A tryptophan on a helix of 7,8-dihydroneopterin aldolase, from a Gammaproteobacteria bacterium, is the most distinctive residue of the site considered here. The rest of this target surface offers exposed backbone, aliphatic side chains and several charged residues, which an 88-residue minibinder meets mainly through its strands. All structures and effects on binding described here come from computation, and none from experiment.

Target sequence: MDKIFLKNLRLLTRIGLFEWEKQIEQIIRIDLEVGFDISKAAETDNVDYSLDYKSLSNSIKDYVSDNKHELIETLIENIANLVLVKFKVEYITISISKPGAIRDSEDVGITITRSKKSPT

Starting binder sequence: GREVQLNVFFLTPNRAHVQAADGDDIRDVIIDVKESDFKEKAKEVIVKALRELGFSESDVESAEVLEAKYLDDEEGGKAIFYAKLLIQ

In silico complex, binder last:
Amino acid sequence: MDKIFLKNLRLLTRIGLFEWEKQIEQIIRIDLEVGFDISKAAETDNVDYSLDYKSLSNSIKDYVSDNKHELIETLIENIANLVLVKFKVEYITISISKPGAIRDSEDVGITITRSKKSPT
Amino acid sequence: GREVQLNVFFLTPNRAHVQAADGDDIRDVIIDVKESDFKEKAKEVIVKALRELGFSESDVESAEVLEAKYLDDEEGGKAIFYAKLLIQ
Repeated sequence: MDKIFLKNLRLLTRIGLFEWEKQIEQIIRIDLEVGFDISKAAETDNVDYSLDYKSLSNSIKDYVSDNKHELIETLIENIANLVLVKFKVEYITISISKPGAIRDSEDVGITITRSKKSPT
Repeated sequence: GREVQLNVFFLTPNRAHVQAADGDDIRDVIIDVKESDFKEKAKEVIVKALRELGFSESDVESAEVLEAKYLDDEEGGKAIFYAKLLIQ
């Protein structure tokens, strides 16, 4: 399956359960890849058969801006579902991390893979 | 002028992850900085952070601190410097 990816999308948001996390916005980093057959767009050279990368990025930014969650687990599941439904991709592998949030580590986060086989 | 949010997350006593939000322009970098220097030399840390993040010298020179907090989360062992800056 062909894959389309977006790497290192950085957003500022309030997230997490620690008291400092309640007082400030922090950067989250989002990396994703989606299963999307590119052959029709390539054969036709026609944007109508392609995934709109800007719309993908903006949809994620808008979701994070409009919806606040305490847990990365909730945020990542909801973004995954949004992308699967809105962009009609076969699957998504997505990572969300909080760089610098844990002392003595560079990064902490979650990676999930979800497919559109059935609603959850 | 414009408001810029600056976060300094100390990864170790000698390294920090520095983050800035300048509207939609979000920058970050890992820098060498002593946590003890922040407690005594906060303005020097801010200037270093802005330079390492790629702000121009005129931005750095014009930056005024509107709000600053040092957050010590004992449960997480986390030391965080937060500042809101006014630039130019």

In the starting complex, binder residues F9, L71, D73, K78 and I80 surround target W20. The binder's Q5, N7, H17 and Q19 hydrogen-bond to target backbone, while its I26 and D28 lie against target R10 and I27. Each step mutates the template, meaning the best binder so far, and its mutations are carried forward only if the prediction improves.

## Step 1: H17L, D73N and I80V

Together, H17L, D73N and I80V are predicted to be harmless but no help, so the template stands. On the binder's second strand, leucine cannot make the histidine's hydrogen bond to the backbone of target P99, although it still rests against that proline. Binder N73 and V80 remain on target W20, suggesting some latitude in charge and size there.

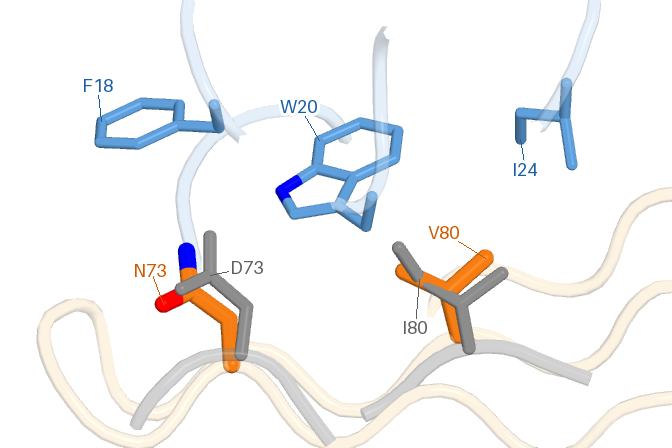
D73N and I80V beside target F18, W20 and I24, with old side chains in gray, new ones in orange and target residues in blue. The close-ups each come from a single predicted structure, whose polar contacts are dashed; the discussion ignores those that don't recur across predictions.

## Step 2: N7V and Q19I

With N7V and Q19I, the design is less likely to bind, by the model. In the template, binder N7 hydrogen-bonds to the backbone of target E25, and binder Q19 to that of target I27 and P99. Aliphatic side chains cannot do this, a plausible cause, although the variant yields no reliable structure to inspect.

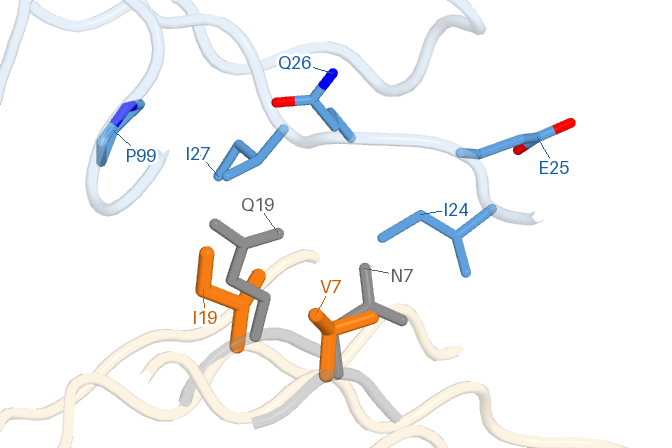
Q19I and N7V with target E25, I27 and P99.

## Step 3: N7E, H17R and L71I

The predicted effect of N7E, H17R and L71I is negative. Charges replace the binder's hydrogen-bonding partners for the backbone of target E25 and P99, and a β-branched residue replaces the leucine against target W20 and Q23. The new binding mode is uncertain, and no one mutation can be blamed.

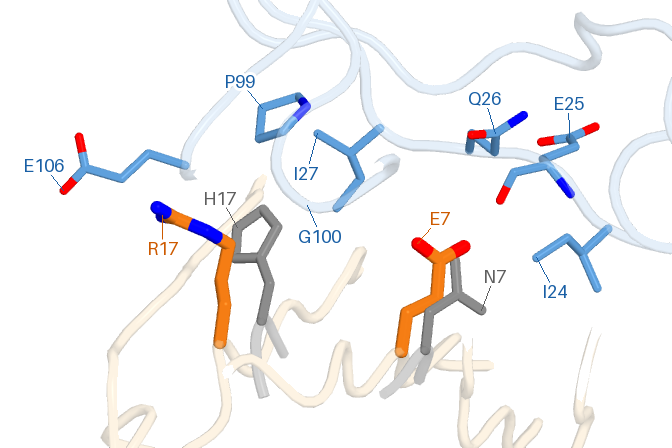
N7E and H17R near target E25, P99 and E106.

## Step 4: L11R and L71K

The pair L11R and L71K is predicted to be harmful. Binder L11 pairs with target D104 through backbone atoms, which arginine also has, while binder L71 covers part of target W20. Charged groups may suit these leucine positions poorly, but the complex is too uncertain to confirm it.

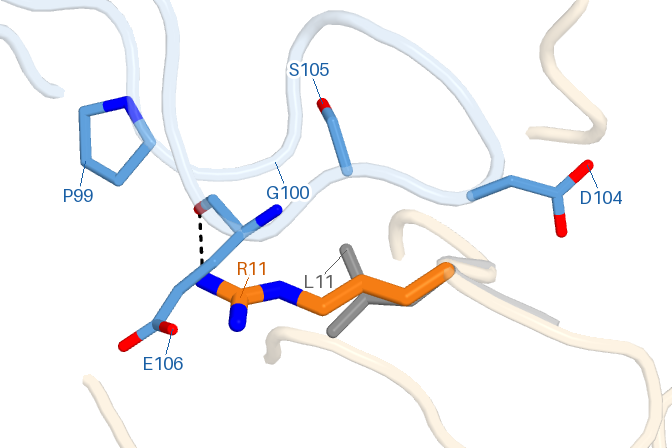
L11R alongside target G100, D104 and E106.

## Step 5: Y82E

Y82E alone has a negative predicted effect. The tyrosine, on the binder's fifth strand, lies against target I24. Glutamate presumably makes a poor neighbor for that hydrocarbon side chain, offering a charge in place of a broad ring, and the binder can no longer be placed with confidence.

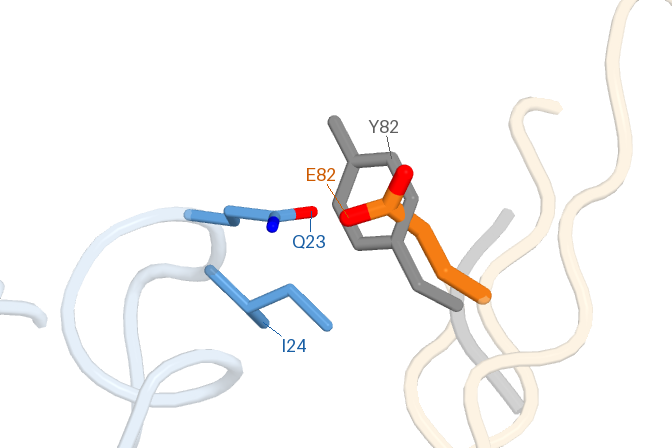
Y82E next to target Q23 and I24.

## Step 6: Q5E

By the model, Q5E makes the design less likely to bind. This first-strand glutamine hydrogen-bonds to the backbone of target E25. Glutamate has almost the same shape, but lacks the amide donor and brings a negative charge near an acidic residue. Either could matter, and no dependable structure emerges to distinguish them.

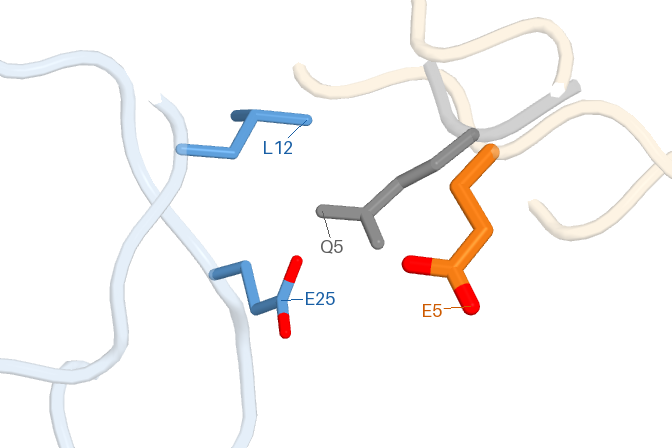
Q5E with target L12 and E25.

## Step 7: P13Q, H17F and K78S

The predicted effect of P13Q, H17F and K78S is neutral, and none is retained. Binder Q13, in a loop, only grazes target R103, and binder F17 stays on target P99 without the histidine's hydrogen bond. The serine preserves contact with target W20 and bonds to the target backbone at A101 instead of G100, so a long, charged side chain seems unnecessary there.

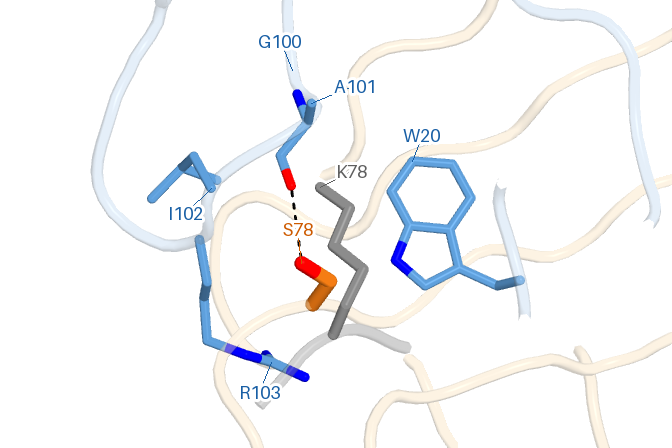
K78S among target W20, G100 and A101.

## Step 8: R27K and D73G

R27K with D73G is predicted to be harmless, leaving the template unchanged. Binder position 27 is marginal to the interface with either side chain. Glycine gives up most of the aspartate's contact with target W20, while binder D28 gains a salt bridge to target R29. Either the lost contact matters little or the changes offset each other.

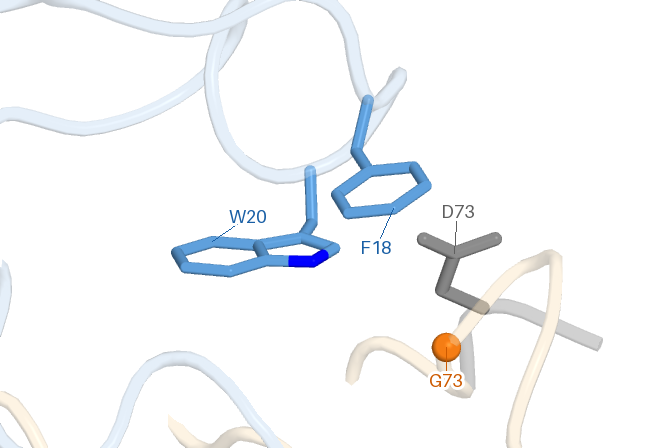
D73G beside target F18 and W20.

## Step 9: K78N and A79V

K78N and A79V together are predicted to be helpful, and both enter the template. On the fifth strand, asparagine exchanges the lysine's packing on target W20 and A101, and its bond to the G100 backbone, for a bond to the A101 backbone. Valine, like alanine, only brushes target R103. Elsewhere, binder D28 and I30 gain contacts with target R29 and E106, respectively. Serine also bonds to target A101 in step 7 without a net gain, so that bond is not a sufficient explanation.

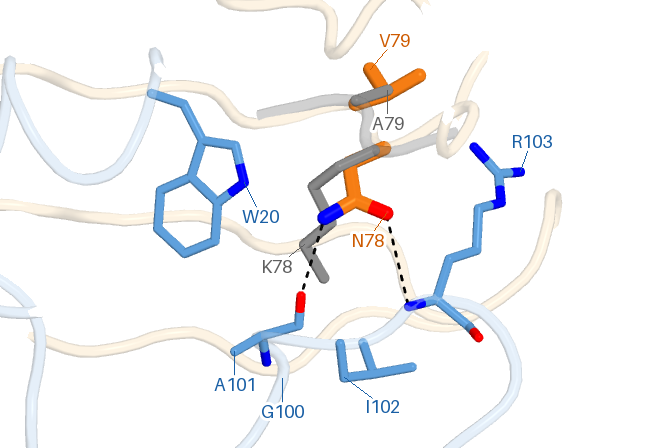
K78N and A79V with target W20, G100, A101 and R103.

## Step 10: F10I, R15A and E35K

With F10I, R15A and E35K, the design is far less likely to bind, by the model. In the current template, binder R15 forms a salt bridge with target E106, and E35, on the binder's helix, with target R103, which binder F10 scarcely reaches. Deleting one charge and reversing the other is the likeliest cause, though the variant's placement is unresolved.

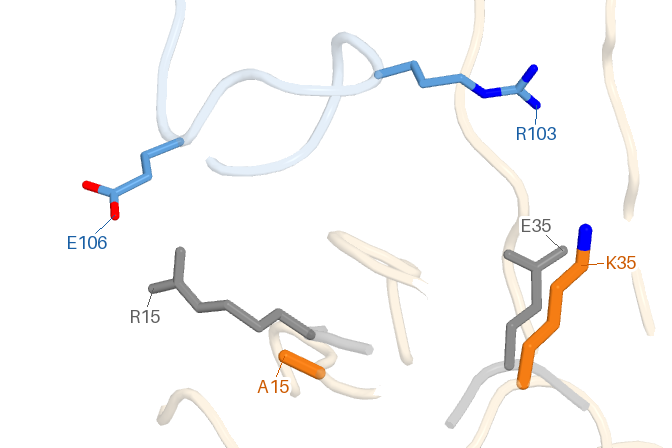
R15A and E35K with target R103 and E106.

## Step 11: L11W, N78Y and F81K

The combination of L11W, N78Y and F81K has a negative predicted effect. Binder W11 lies on target G100 and E106 but loses the backbone pairing with target D104. The tyrosine leans on target R103 instead of bonding to A101, and binder position 81 stays out of steady contact. The salt bridges of binder R15 and E35 also vanish, suggesting that the bulky rings displace useful polar contacts.

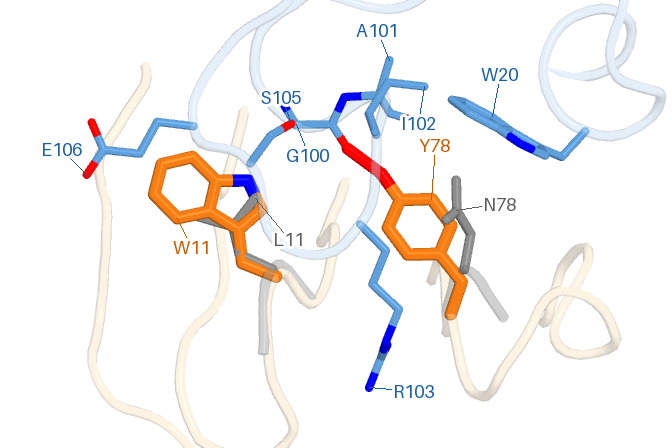
L11W and N78Y near target G100, A101, R103 and E106.

## Step 12: I26L

The predicted effect of I26L is strongly positive, and it joins the template. This third-strand residue lies against target R10, L11 and L12 both before and after, while its contact with target I27 drops away. Binder H17 gains contact with target G100, and binder Q19 loses its bond to target P99. Leucine branches farther from the backbone and may fit the target strand better, but the contacts do not explain so large a gain.

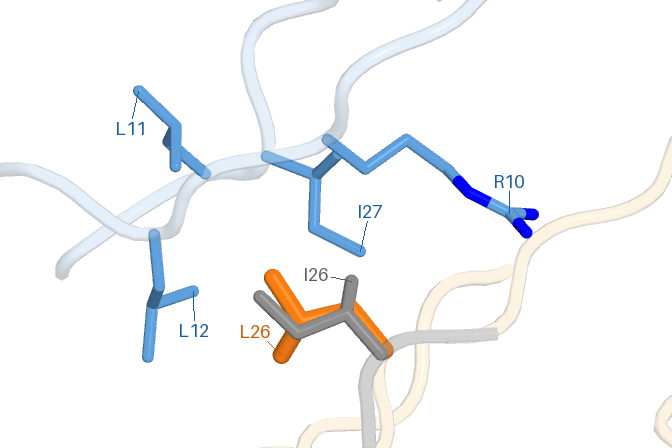
I26L against target R10, L11, L12 and I27.

## Step 13: L26A, D28H and D73E

L26A, D28H and D73E are predicted to be very harmful as a set. Alanine touches target R10 and I27 but no longer reaches target L11 and L12, and histidine forfeits the salt bridge to R10. The glutamate only skims target W20, a loss tolerated in step 8, so the third-strand mutations are the more probable cause.

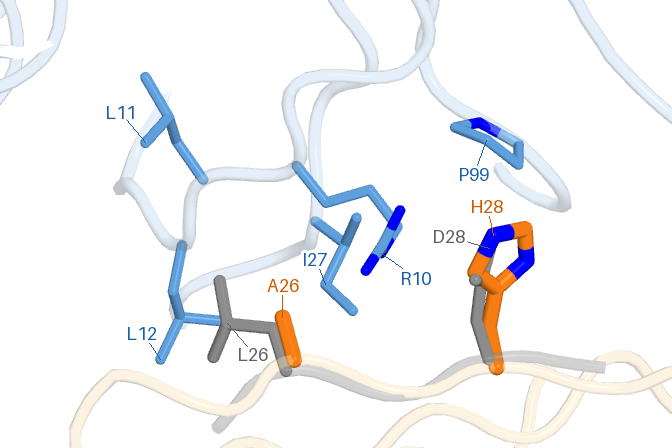
L26A and D28H with target R10, L11, L12 and I27.

## Step 14: D28E

D28E has an essentially neutral predicted effect, and the template keeps its aspartate. The longer glutamate forms salt bridges with target R29 as well as R10, and binder L26 picks up contact with target I27. Either acid appears to suit this basic patch.

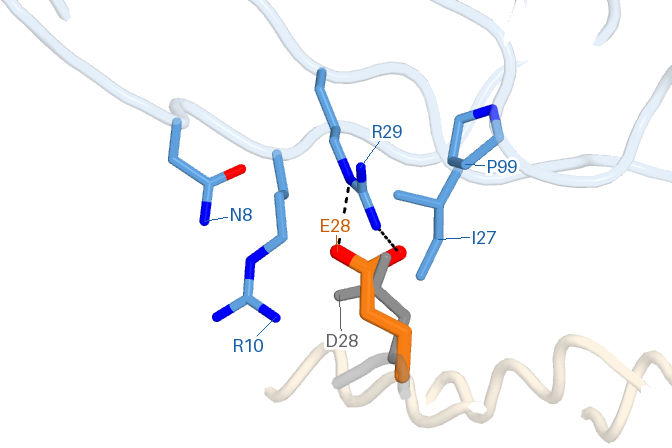
D28E beside target R10, I27 and R29.

## Step 15: R15G

R15G leaves the design less likely to bind, by the model. The arginine's salt bridge to target E106 disappears, and glycine makes no lasting contact. Lost charge pairing is one reasonable explanation, but glycine is also a poor strand former and may loosen the binder's second strand.

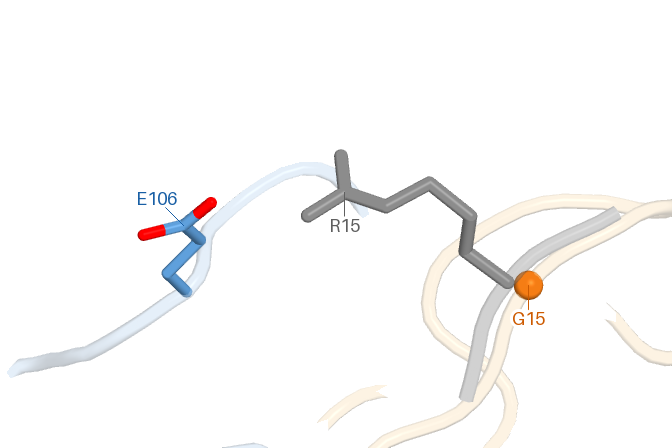
R15G with target E106.

## Step 16: Q19V and I30K

For Q19V with I30K, the predicted effect is strongly negative. Valine still touches target I27 but cannot hydrogen-bond to its backbone. Lysine replaces the isoleucine's packing on target E106 with a salt bridge, while binder R15 loses its own bridge to that residue. The new charge may therefore merely compete for an existing partner, although the two mutations are not tested separately.

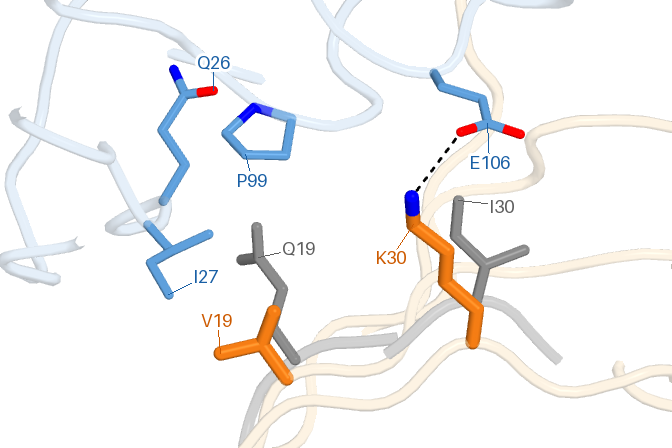
Q19V and I30K near target I27, P99 and E106.

## Step 17: G76S

G76S is predicted to be harmless, with no clear benefit, and the template stays as it is. The glycine, in a binder loop, has only a glancing contact with target R103. Serine lies against target F18 and hydrogen-bonds to W20, contacts that appear to add little on their own.

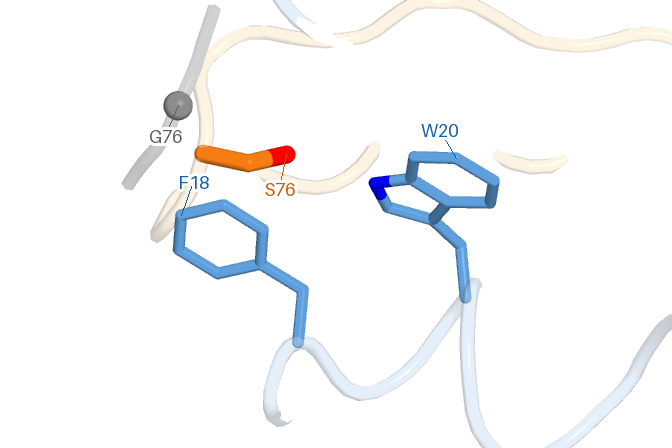
G76S next to target F18 and W20.

## Step 18: F10A, D28E and G76S

With F10A, D28E and G76S together, the design is more likely to bind, by the model, and all three are kept. Binder E28 again pairs with target R10 and R29, and binder S76 again meets target F18 and W20. Alanine, like phenylalanine, hardly touches target R103. Binder N78 gains a hydrogen bond to target W20, while binder R15 loses its salt bridge. Since D28E and G76S are each neutral alone, the gain may come from their combination, from F10A, or from all three.

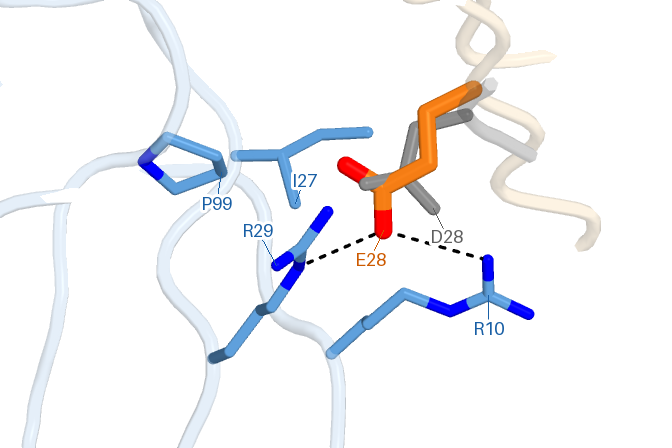
D28E with target R10, I27, R29 and P99.

## The resulting design and the target's preferences

The best design overall carries F10A, I26L, D28E, G76S, N78 in place of lysine, and A79V. By the model, it is far more likely to bind than the starting design, and its interface is predicted with confidence.

Final binder sequence: GREVQLNVFALTPNRAHVQAADGDDLREVIIDVKESDFKEKAKEVIVKALRELGFSESDVESAEVLEAKYLDDEESGNVIFYAKLLIQ

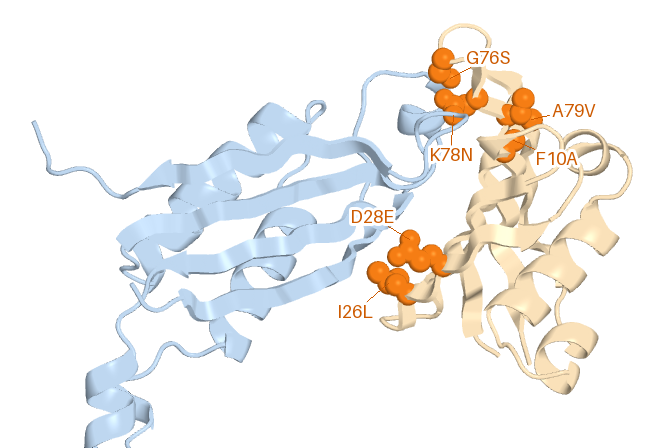
The whole final complex, with the target in pale blue, the binder in pale orange and side chains that differ from the start as orange spheres.

The predictions most clearly favor leucine at binder position 26, against target R10, L11 and L12, with an acid at position 28 facing target R10 and R29. Along the target backbone at E25 and I27, they favor neutral amides at binder positions 5, 7 and 19, although only position 5 is tested alone. Around target W20 and I24, the best design keeps binder F9, L71, I80 and Y82 for hydrophobic cover and uses the small polar S76 and N78 for hydrogen bonds. It also keeps binder L11 paired with the backbone of target D104, and binder E35 opposite target R103. Arginine is preferred to glycine at binder position 15, even though its salt bridge is absent from the final model.

Binder positions 17 and 73 appear more tolerant, accepting leucine or phenylalanine and asparagine or glycine, respectively. The predictions argue directly against glutamate at binder positions 5 and 82. On the less specific evidence of combined mutations, they also disfavor aliphatic replacements for the backbone-binding amides, charges at binder positions 11, 30 and 71, large rings at 11 and 78, alanine at 26, and loss of the acids at 28 and 35.